Researcher: What surface does this minibinder cover on its target, a DUF1018 domain-containing protein?

Target sequence: MAGVTAEAKARVDALLFEPLAGLSRKRGVSAEAHEKSLARLRGWLSYMSNENLRAMVDLIARHAVKGVWPEEGLIRSWAMTLQCPPPRDCAYARSLIKSAMGRQAMAEGWAVELFQVAKKLGPPPGKYIISRLKQDADSNRHRRRVIRENIEAGRATPDDRRWLEGWHAELAEIEAIQSAVEESEAGNDSDQSGSGRGAAA

Starting binder: MRESDEELIERLEKRIEELEEAIENAEKVIKDLEKGGGGPKEKELIKRLKYGLRFAKEQLEDIKEFEEETKEEMSQ

The predicted pose of the binder on its target:
């Protein structure tokens, strides 16, 4: 939510909520609950392209039985099909880096490429994507070698330097993520099966 | 935020369920639009839904594969 700007929300207002202003809240739902639901949708839908927001208007209008807003879950379901949402923050990408896949990627040298894909696309990669990440990692390893040689020779461009600095910054972030996991596991019994949080209530 | 493998599995299963439901809903909408013999707006909507549906099905397959691999690693 903190990542959604007022300008992004205003775009969703103009393209989706204004055309649908004539729809009513569902019977049995308070005005307050209804407005909170629309506020959640406003923020959540902000990732969608203009054309897909217009398609959402058509879908919502067609399913507005007796002029009533369809259920929030149904609207989100249509949005997911029209345009897969990116991760809302880096939590998913960090979780993937902490996983067995992330540890393998670090050991084999494709962790940076994995992290970049996870931040952009969200879902875990399948075999095809992993094969491409490994190829990208090979290409990027060559590129790093060439840039380092050019730096030593005084021939590196500012763009080459920025690219290399960016790559190293991401690698450092990955190392920090994985080091924090090792420290936590050493401090906690490693036999826990993932339900050690007491947040049942 | 720290996530165990079990918490990751739960999150993947929730996303699988969400995608399966979204795919089912989109298939119903496409079927209804195709029966209606619609105009240009209906044809464009069908085109967008079918495009997104193929992408969603690919993502669903990828997530299921990743979940299976994760579960196998946990059992070894």
């Amino acid at each position: 939510m903190a990542g959604v700007t007022a300008e992004a929300k205003a775009r969703v207002d103009a393209l989706l909520f204004e055309p649908l202003a004539g729809l009513s809240r569902k019977r049995g739902v308070s005005a307050e609950a209804h407005e909170k639901s629309l506020a959640r949708l406003r923020g959540w839908l902000s990732y969608m392209s203009n054309e897909n927001l217009r398609a959402m208007v058509d879908l919502i209008a067609r399913h507005a039985v007796k002029g009533v807003w369809p259920e929030e879950g149904l609207i989100r379901s249509w949005a997911m099909t029209l345009q897969c949402p990116p991760p809302r923050d880096c939590a998913y990408a960090r979780s993937l880096i902490k996983s067995a896949m992330g540890r393998q990627a670090m050991a084999e040298g494709w962790a940076v490429e994995l992290f970049q894909v996870a931040k952009k696309l969200g879902p875990p990669p399948g075999k095809y994507i992993i094969s491409r990440l490994k190829q990208d990692a090979d290409s990027n390893r060559h590129r790093r070698r060439v840039i380092r040689e050019n730096i030593e020779a005084g021939r590196a461009t500012p763009d080459d330097r920025r690219w290399l600095e960016g790559w190293h910054a991401e690698l450092a972030e990955i190392e920090a993520i994985q080091s924090a996991v090792e420290e936590s596991e050493a401090g906690n019994d490693s036999d826990q099966s993932g339900s050690g949080r007491g947040a049942a209530a | 935020m720290r996530e165990s493998d079990e918490e990751l599995i739960e999150r993947l299963e929730k996303r699988i369920e969400e995608l399966e439901e979204a795919i089912e809903n989109a298939e119903k909408v496409i079927k209804d639009l195709e029966k209606g013999g619609g105009g240009p707006k209906e044809k464009e909507l069908i085109k967008r839904l079918k495009y997104g549906l193929r992408f969603a099905k690919e993502q669903l397959e990828d997530i299921k594969e990743f979940e299976e691999e994760t579960k196998e690693e946990m059992s070894q």

Modeller: Its two helices lie across several target helices and a proline-rich loop. The surface mixes nonpolar residues, such as Leu59, Met80 and Pro123, with charged ones, such as Arg62 and Lys127. All structures and effects here are computed, not measured, with each effect judged from a predicted interface.

Researcher: What does arginine in place of Glu6, in the binder's first helix, do?

Modeller: It is predicted to stabilize the complex, and this variant becomes the current lead. Neither side chain touches the target consistently, so the effect may be indirect. Binder Arg2 gains contact with target Arg103 and Glu185, while binder Arg11 and Asp62 lose target Tyr92 and Gly126, respectively.

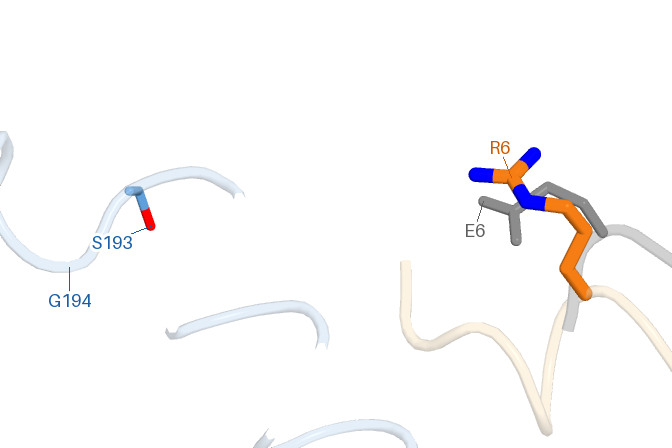
Arginine in place of Glu6 near target Ser193 and Gly194, with the old side chain gray, the new one orange and target residues blue. Only one of the repeated predictions is pictured each time, with dashes for its possible hydrogen bonds; the text follows the consensus of the predictions, so the two can differ.

Researcher: And lysine in place of Arg2, in the binder's opening loop?

Modeller: The modelled interaction gets weaker. Like arginine, lysine forms a salt bridge with target Glu185 and sits against the similarly charged Arg103. Binder Asp5 loses contact with target Ser99, but little else explains the decline.

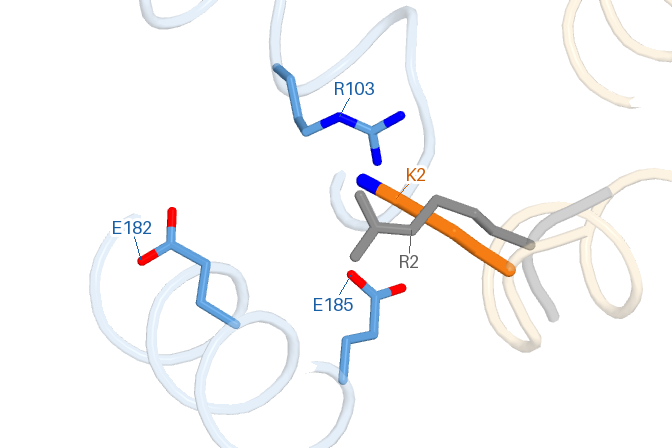
Lysine in place of Arg2, with target Arg103, Glu182 and Glu185.

Researcher: What about glutamine in place of Glu3, in the first helix?

Modeller: The predicted effect is neutral, so the current lead stands. Glutamate only grazes target Glu185, whereas glutamine hydrogen-bonds to it through the binder's backbone. Binder Glu7 loses its salt bridge with target Lys98, perhaps cancelling any gain.

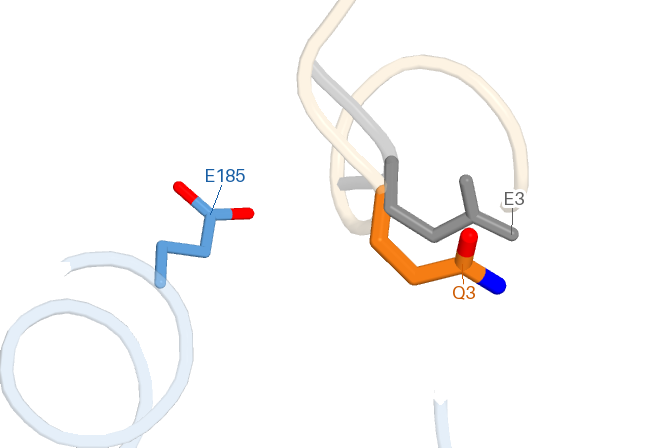
Glutamine in place of Glu3, with target Glu185.

Researcher: Suppose we put lysine in place of Arg11 and, in the second helix, glutamine in place of Gly52?

Modeller: The predicted effect is strongly negative, and no reliable binding arrangement emerges. In the current lead, Arg11 touches target Ala91 and hydrogen-bonds to Ser95, while binder Gly52 skims target Thr81 and Leu82. Lysine may miss that bond, or glutamine may lack room; the pair cannot tell us which.

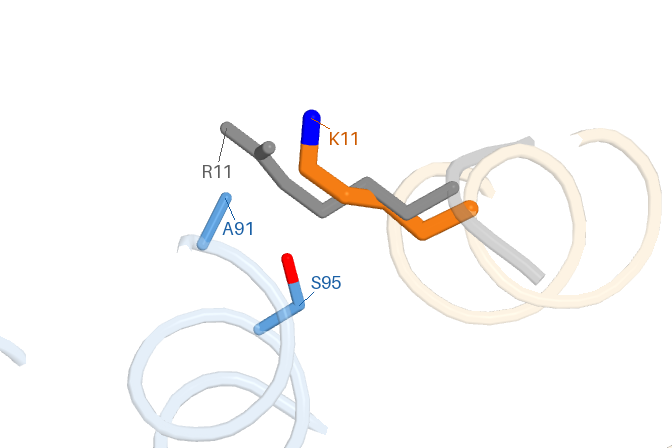
Lysine in place of Arg11, with target Ala91 and Ser95.

Researcher: How about methionine in place of Glu3 with alanine in place of Leu8, both in the first helix?

Modeller: They are predicted to destabilize the complex greatly. Methionine finds no lasting partner. Leu8 rests against target Ser95, Leu96 and Ser99, but the binder now shifts and alanine meets Pro123 instead. Binder Arg2 loses its contacts, though binder Glu69 gains a salt bridge with target Arg132. Removing leucine's bulk may loosen an anchor, but that mutation is not isolated.

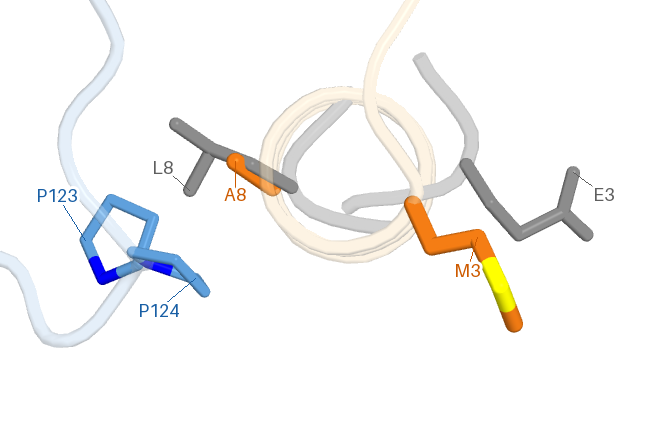
Alanine in place of Leu8 and methionine in place of Glu3, with target Pro123 and Pro124 and the old binder overlaid on the new pose.

Researcher: What follows from lysine in place of Ala26 and tyrosine in place of Leu49, one on each helix?

Modeller: The modelled interaction gets much weaker, and the binder's placement becomes uncertain. Ala26 normally sits against target Thr81, and Leu49 against target Leu59 and Leu82. Both replacements are larger and more polar, so either could crowd this largely nonpolar patch.

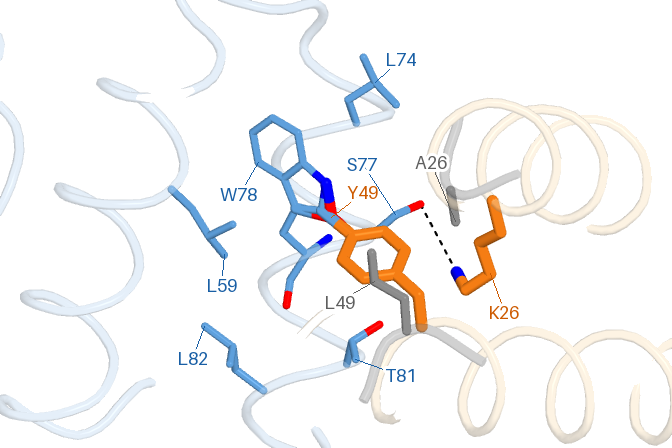
Tyrosine in place of Leu49 and lysine in place of Ala26, with target Leu59, Thr81, Leu82 and their neighbours.

Researcher: And serine in place of Leu12, in the first helix, with arginine in place of Lys41, in the second?

Modeller: The predicted effect is positive, making this the current lead. Serine trades leucine's contact with target Pro124 for a hydrogen bond to Tyr92. Lys41 hardly reaches target Asp58 and Arg62, whereas the longer arginine forms a salt bridge with Asp58, despite the positive Arg62 nearby. Binder Asp5 loses target Ser99. Either new polar link could account for the gain.

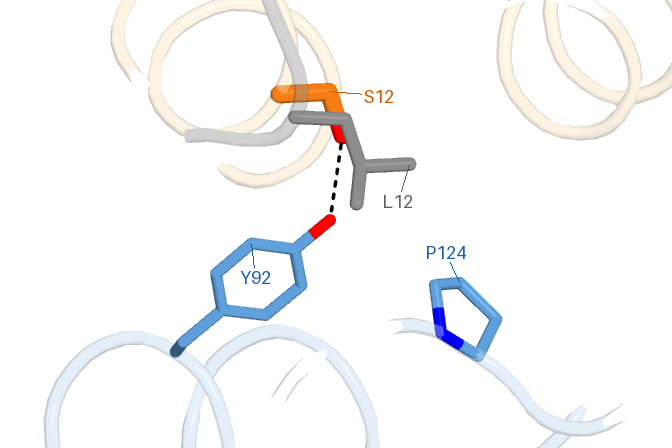
Serine in place of Leu12, with target Tyr92 and Pro124.

Researcher: What about phenylalanine in place of Arg11 and tyrosine in place of Arg48, in the second helix?

Modeller: This variant is predicted to destabilize the complex severely, leaving no trustworthy structure. Arg11 lies against target Ala91 and Tyr92 and hydrogen-bonds to Ser95. Arg48 forms a salt bridge with target Glu51 and a hydrogen bond to Asn52. Uncharged rings probably cannot reproduce all of that, though the blame cannot be divided.

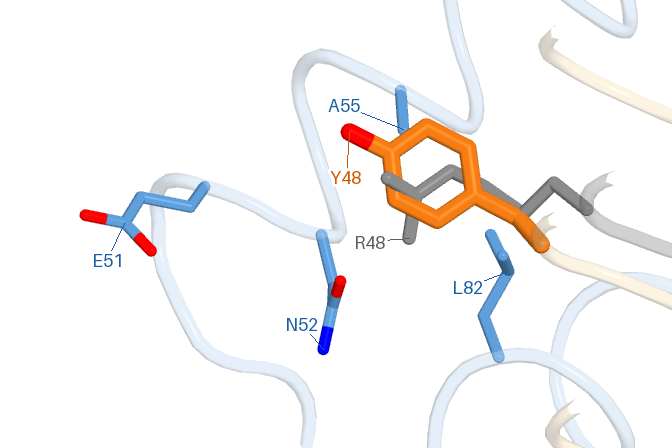
Tyrosine in place of Arg48, with target Glu51, Asn52, Ala55 and Leu82.

Researcher: How does aspartate in place of Ser4, in the first helix, fare with phenylalanine in place of Ile63, in the second?

Modeller: The modelled interaction gets weaker. Ser4 hydrogen-bonds to target Glu185 and the backbone of Lys98; aspartate still touches Lys98 but loses those bonds, and Glu185 may repel it. Phenylalanine keeps isoleucine's contact with target Pro123 and adds Gly122. Binder Ser12 also loses its bond to target Tyr92. The lost bonds plausibly outweigh the added packing.

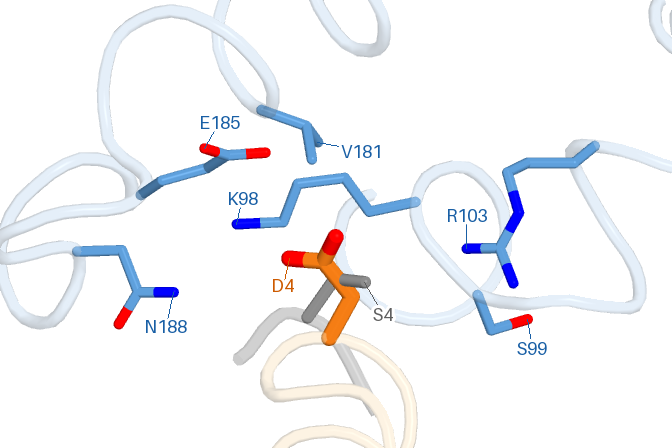
Aspartate in place of Ser4, with target Lys98, Glu185 and nearby residues.

Researcher: And methionine in place of Gln59, in the second helix?

Modeller: The predicted effect is strongly negative. Both side chains lie against target Pro123, so the contacts do not explain it. Glutamine's polar amide may suit this setting better, but that is conjecture.

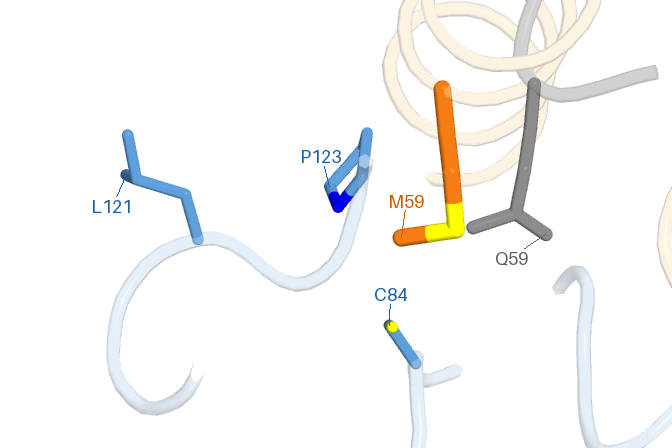
Methionine in place of Gln59, with target Cys84, Leu121 and Pro123.

Researcher: What does lysine in place of Glu18, in the first helix, do?

Modeller: It is predicted to destabilize the complex. Contact with target Met80 persists, so packing offers no explanation. The reversed charge may be unwelcome near target Arg88.

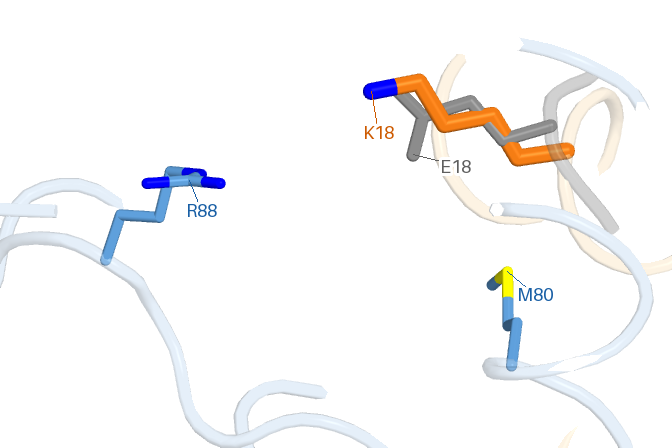
Lysine in place of Glu18, with target Met80 and Arg88.

Researcher: What about tryptophan in place of Arg2 and aspartate in place of Glu73, near opposite ends of the binder?

Modeller: The modelled interaction is essentially unchanged, and neither mutation is kept. Tryptophan touches target Arg103 without arginine's like charge, but loses Glu185. Aspartate drops glutamate's faint contact with target Ala100. Binder Asp5 regains target Ser99, and binder Glu7 swaps its salt bridge with target Lys98 for a hydrogen bond to Ser95. These exchanges may balance.

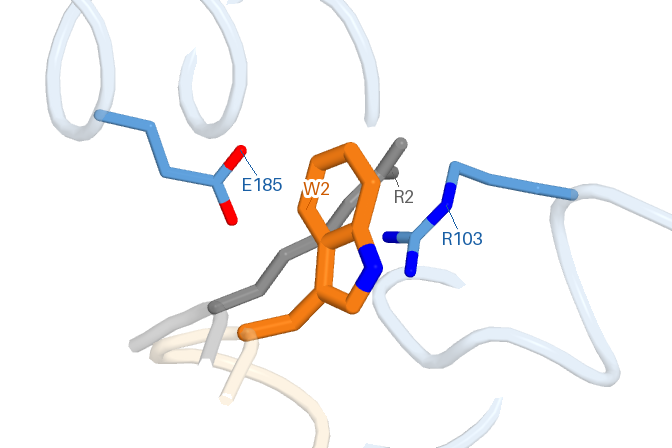
Tryptophan in place of Arg2, with target Arg103 and Glu185.

Researcher: And tyrosine in place of Leu8 with methionine in place of Ser12?

Modeller: The modelled interaction gets far weaker. Tyrosine keeps leucine's contacts with target Tyr92, Ser95 and Leu96 and adds Ser99 and Pro124. Methionine also reaches Pro124, but forfeits serine's bond to Tyr92. Binder Glu7 loses its salt bridge with target Lys98, while binder Glu69 gains one with target Lys127. Together, the larger side chains may overfill the space.

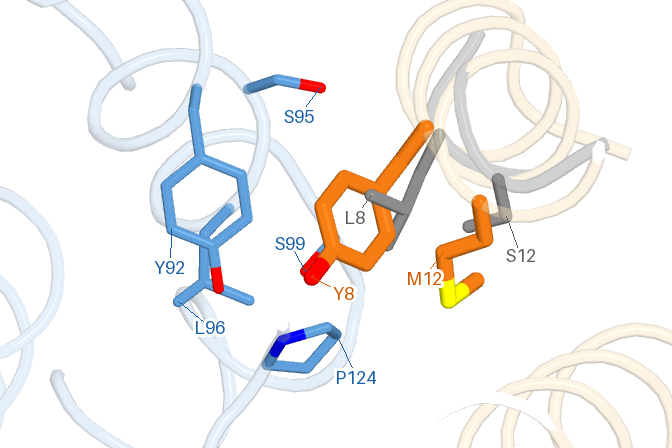
Tyrosine in place of Leu8 and methionine in place of Ser12, with target Tyr92, Ser95, Leu96, Ser99 and Pro124.

Researcher: What of tyrosine in place of Leu33, in the first helix, and asparagine in place of Phe66, in the second?

Modeller: The pair is predicted to stabilize the complex and joins the current lead. Tyrosine only brushes target Arg62, which leucine rests against. Asparagine retains phenylalanine's contact with target Pro124 but loses Met101. Binder Glu7 gains a hydrogen bond to target Ser95, binder Leu49 exchanges target Leu59 for Thr81, and binder Glu42 loses packing against target Arg62. Since both mutated positions touch less, the benefit may come from a small resettling.

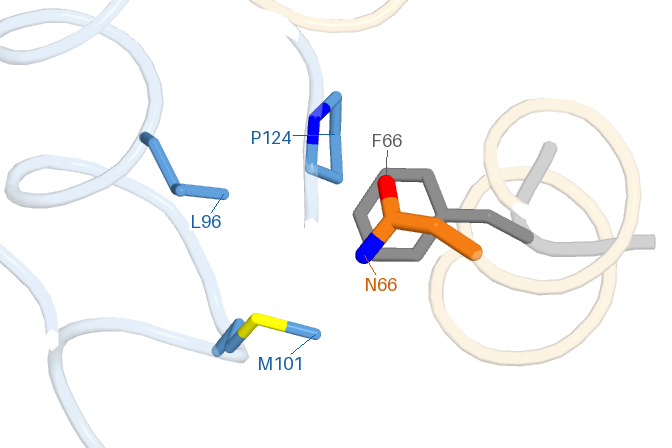
Asparagine in place of Phe66, with target Leu96, Met101 and Pro124.

Researcher: How about tyrosine in place of Ser4 and tryptophan in place of Arg11?

Modeller: The predicted effect is negative. Tyrosine touches more of the target and hydrogen-bonds to Glu185, but loses serine's bond to the Lys98 backbone. Tryptophan keeps target Tyr92 and reaches the proline-rich loop, giving up Ala91 and the bond to Ser95. Binder Asp5 loses its links to target Ala100 and Arg103. Broader contact apparently fails to replace these polar interactions.

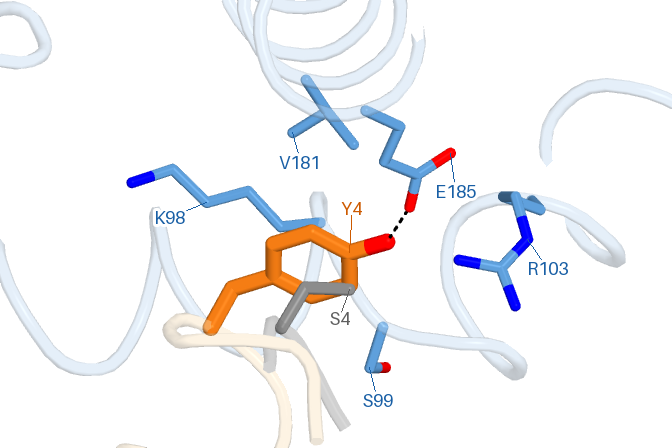
Tyrosine in place of Ser4, with target Lys98, Ser99, Arg103, Val181 and Glu185.

Researcher: And glutamine in place of Arg11 with lysine in place of Glu65, in the second helix?

Modeller: They are predicted to destabilize the complex sharply. Glutamine keeps only target Tyr92, losing Ala91 and the bond to Ser95. Glu65 forms a salt bridge with target Lys127, whereas lysine, probably repelled, makes no persistent contact. Binder Glu7, Leu8 and Arg15 also shed contacts. Either mutation could be responsible.

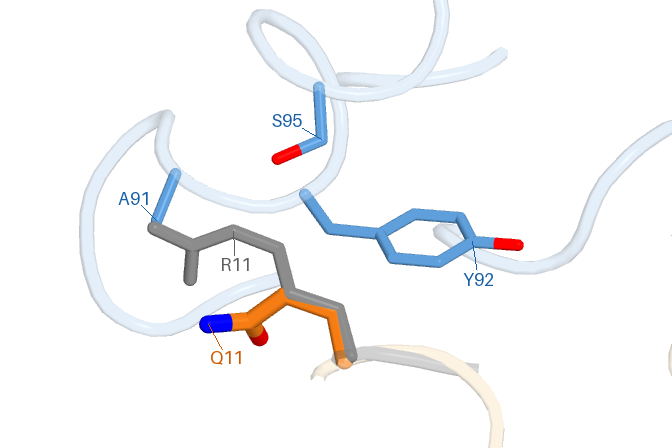
Glutamine in place of Arg11, with target Ala91, Tyr92 and Ser95.

Researcher: Which design comes out best overall?

Modeller: The one carrying Arg6, Ser12, Tyr33, Arg41 and Asn66. Its modelled interaction is much stronger than the starting binder's, and its interface is predicted with confidence.

Final binder: MRESDRELIERSEKRIEELEEAIENAEKVIKDYEKGGGGPREKELIKRLKYGLRFAKEQLEDIKENEEETKEEMSQ

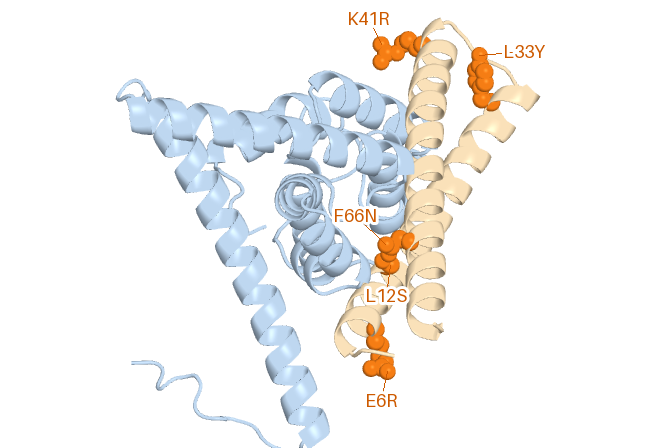
The final complex, with the target pale blue, the binder pale orange and side chains that differ from the start as orange spheres.

Researcher: So what does this target want from a binder?

Modeller: The predictions favor compact nonpolar side chains, such as binder Ala26 and Leu49 against target Thr81 and Leu82, and binder Leu8 against target Tyr92 and Leu96. They favor hydrogen bonding from binder Ser4, Arg11 and Ser12 to target Lys98, Ser95 and Tyr92, respectively. Charges fit best when matched, as with binder Arg41 opposite target Asp58 and binder Glu65 opposite target Lys127, with binder Arg48 supplying a polar link near target Glu51 and Asn52. Most of these preferences are inferred from paired mutations; single mutations support Arg6 over glutamate, Arg2 over lysine, Glu18 over lysine and Gln59 over methionine.

The predictions argue against trading polar links for bulk, reversing the binder's charge at Glu18 or Glu65, and replacing its Arg11, since every variant doing so fares worse, though always alongside another mutation. On this surface, touching more of the target does not by itself mean stronger predicted binding.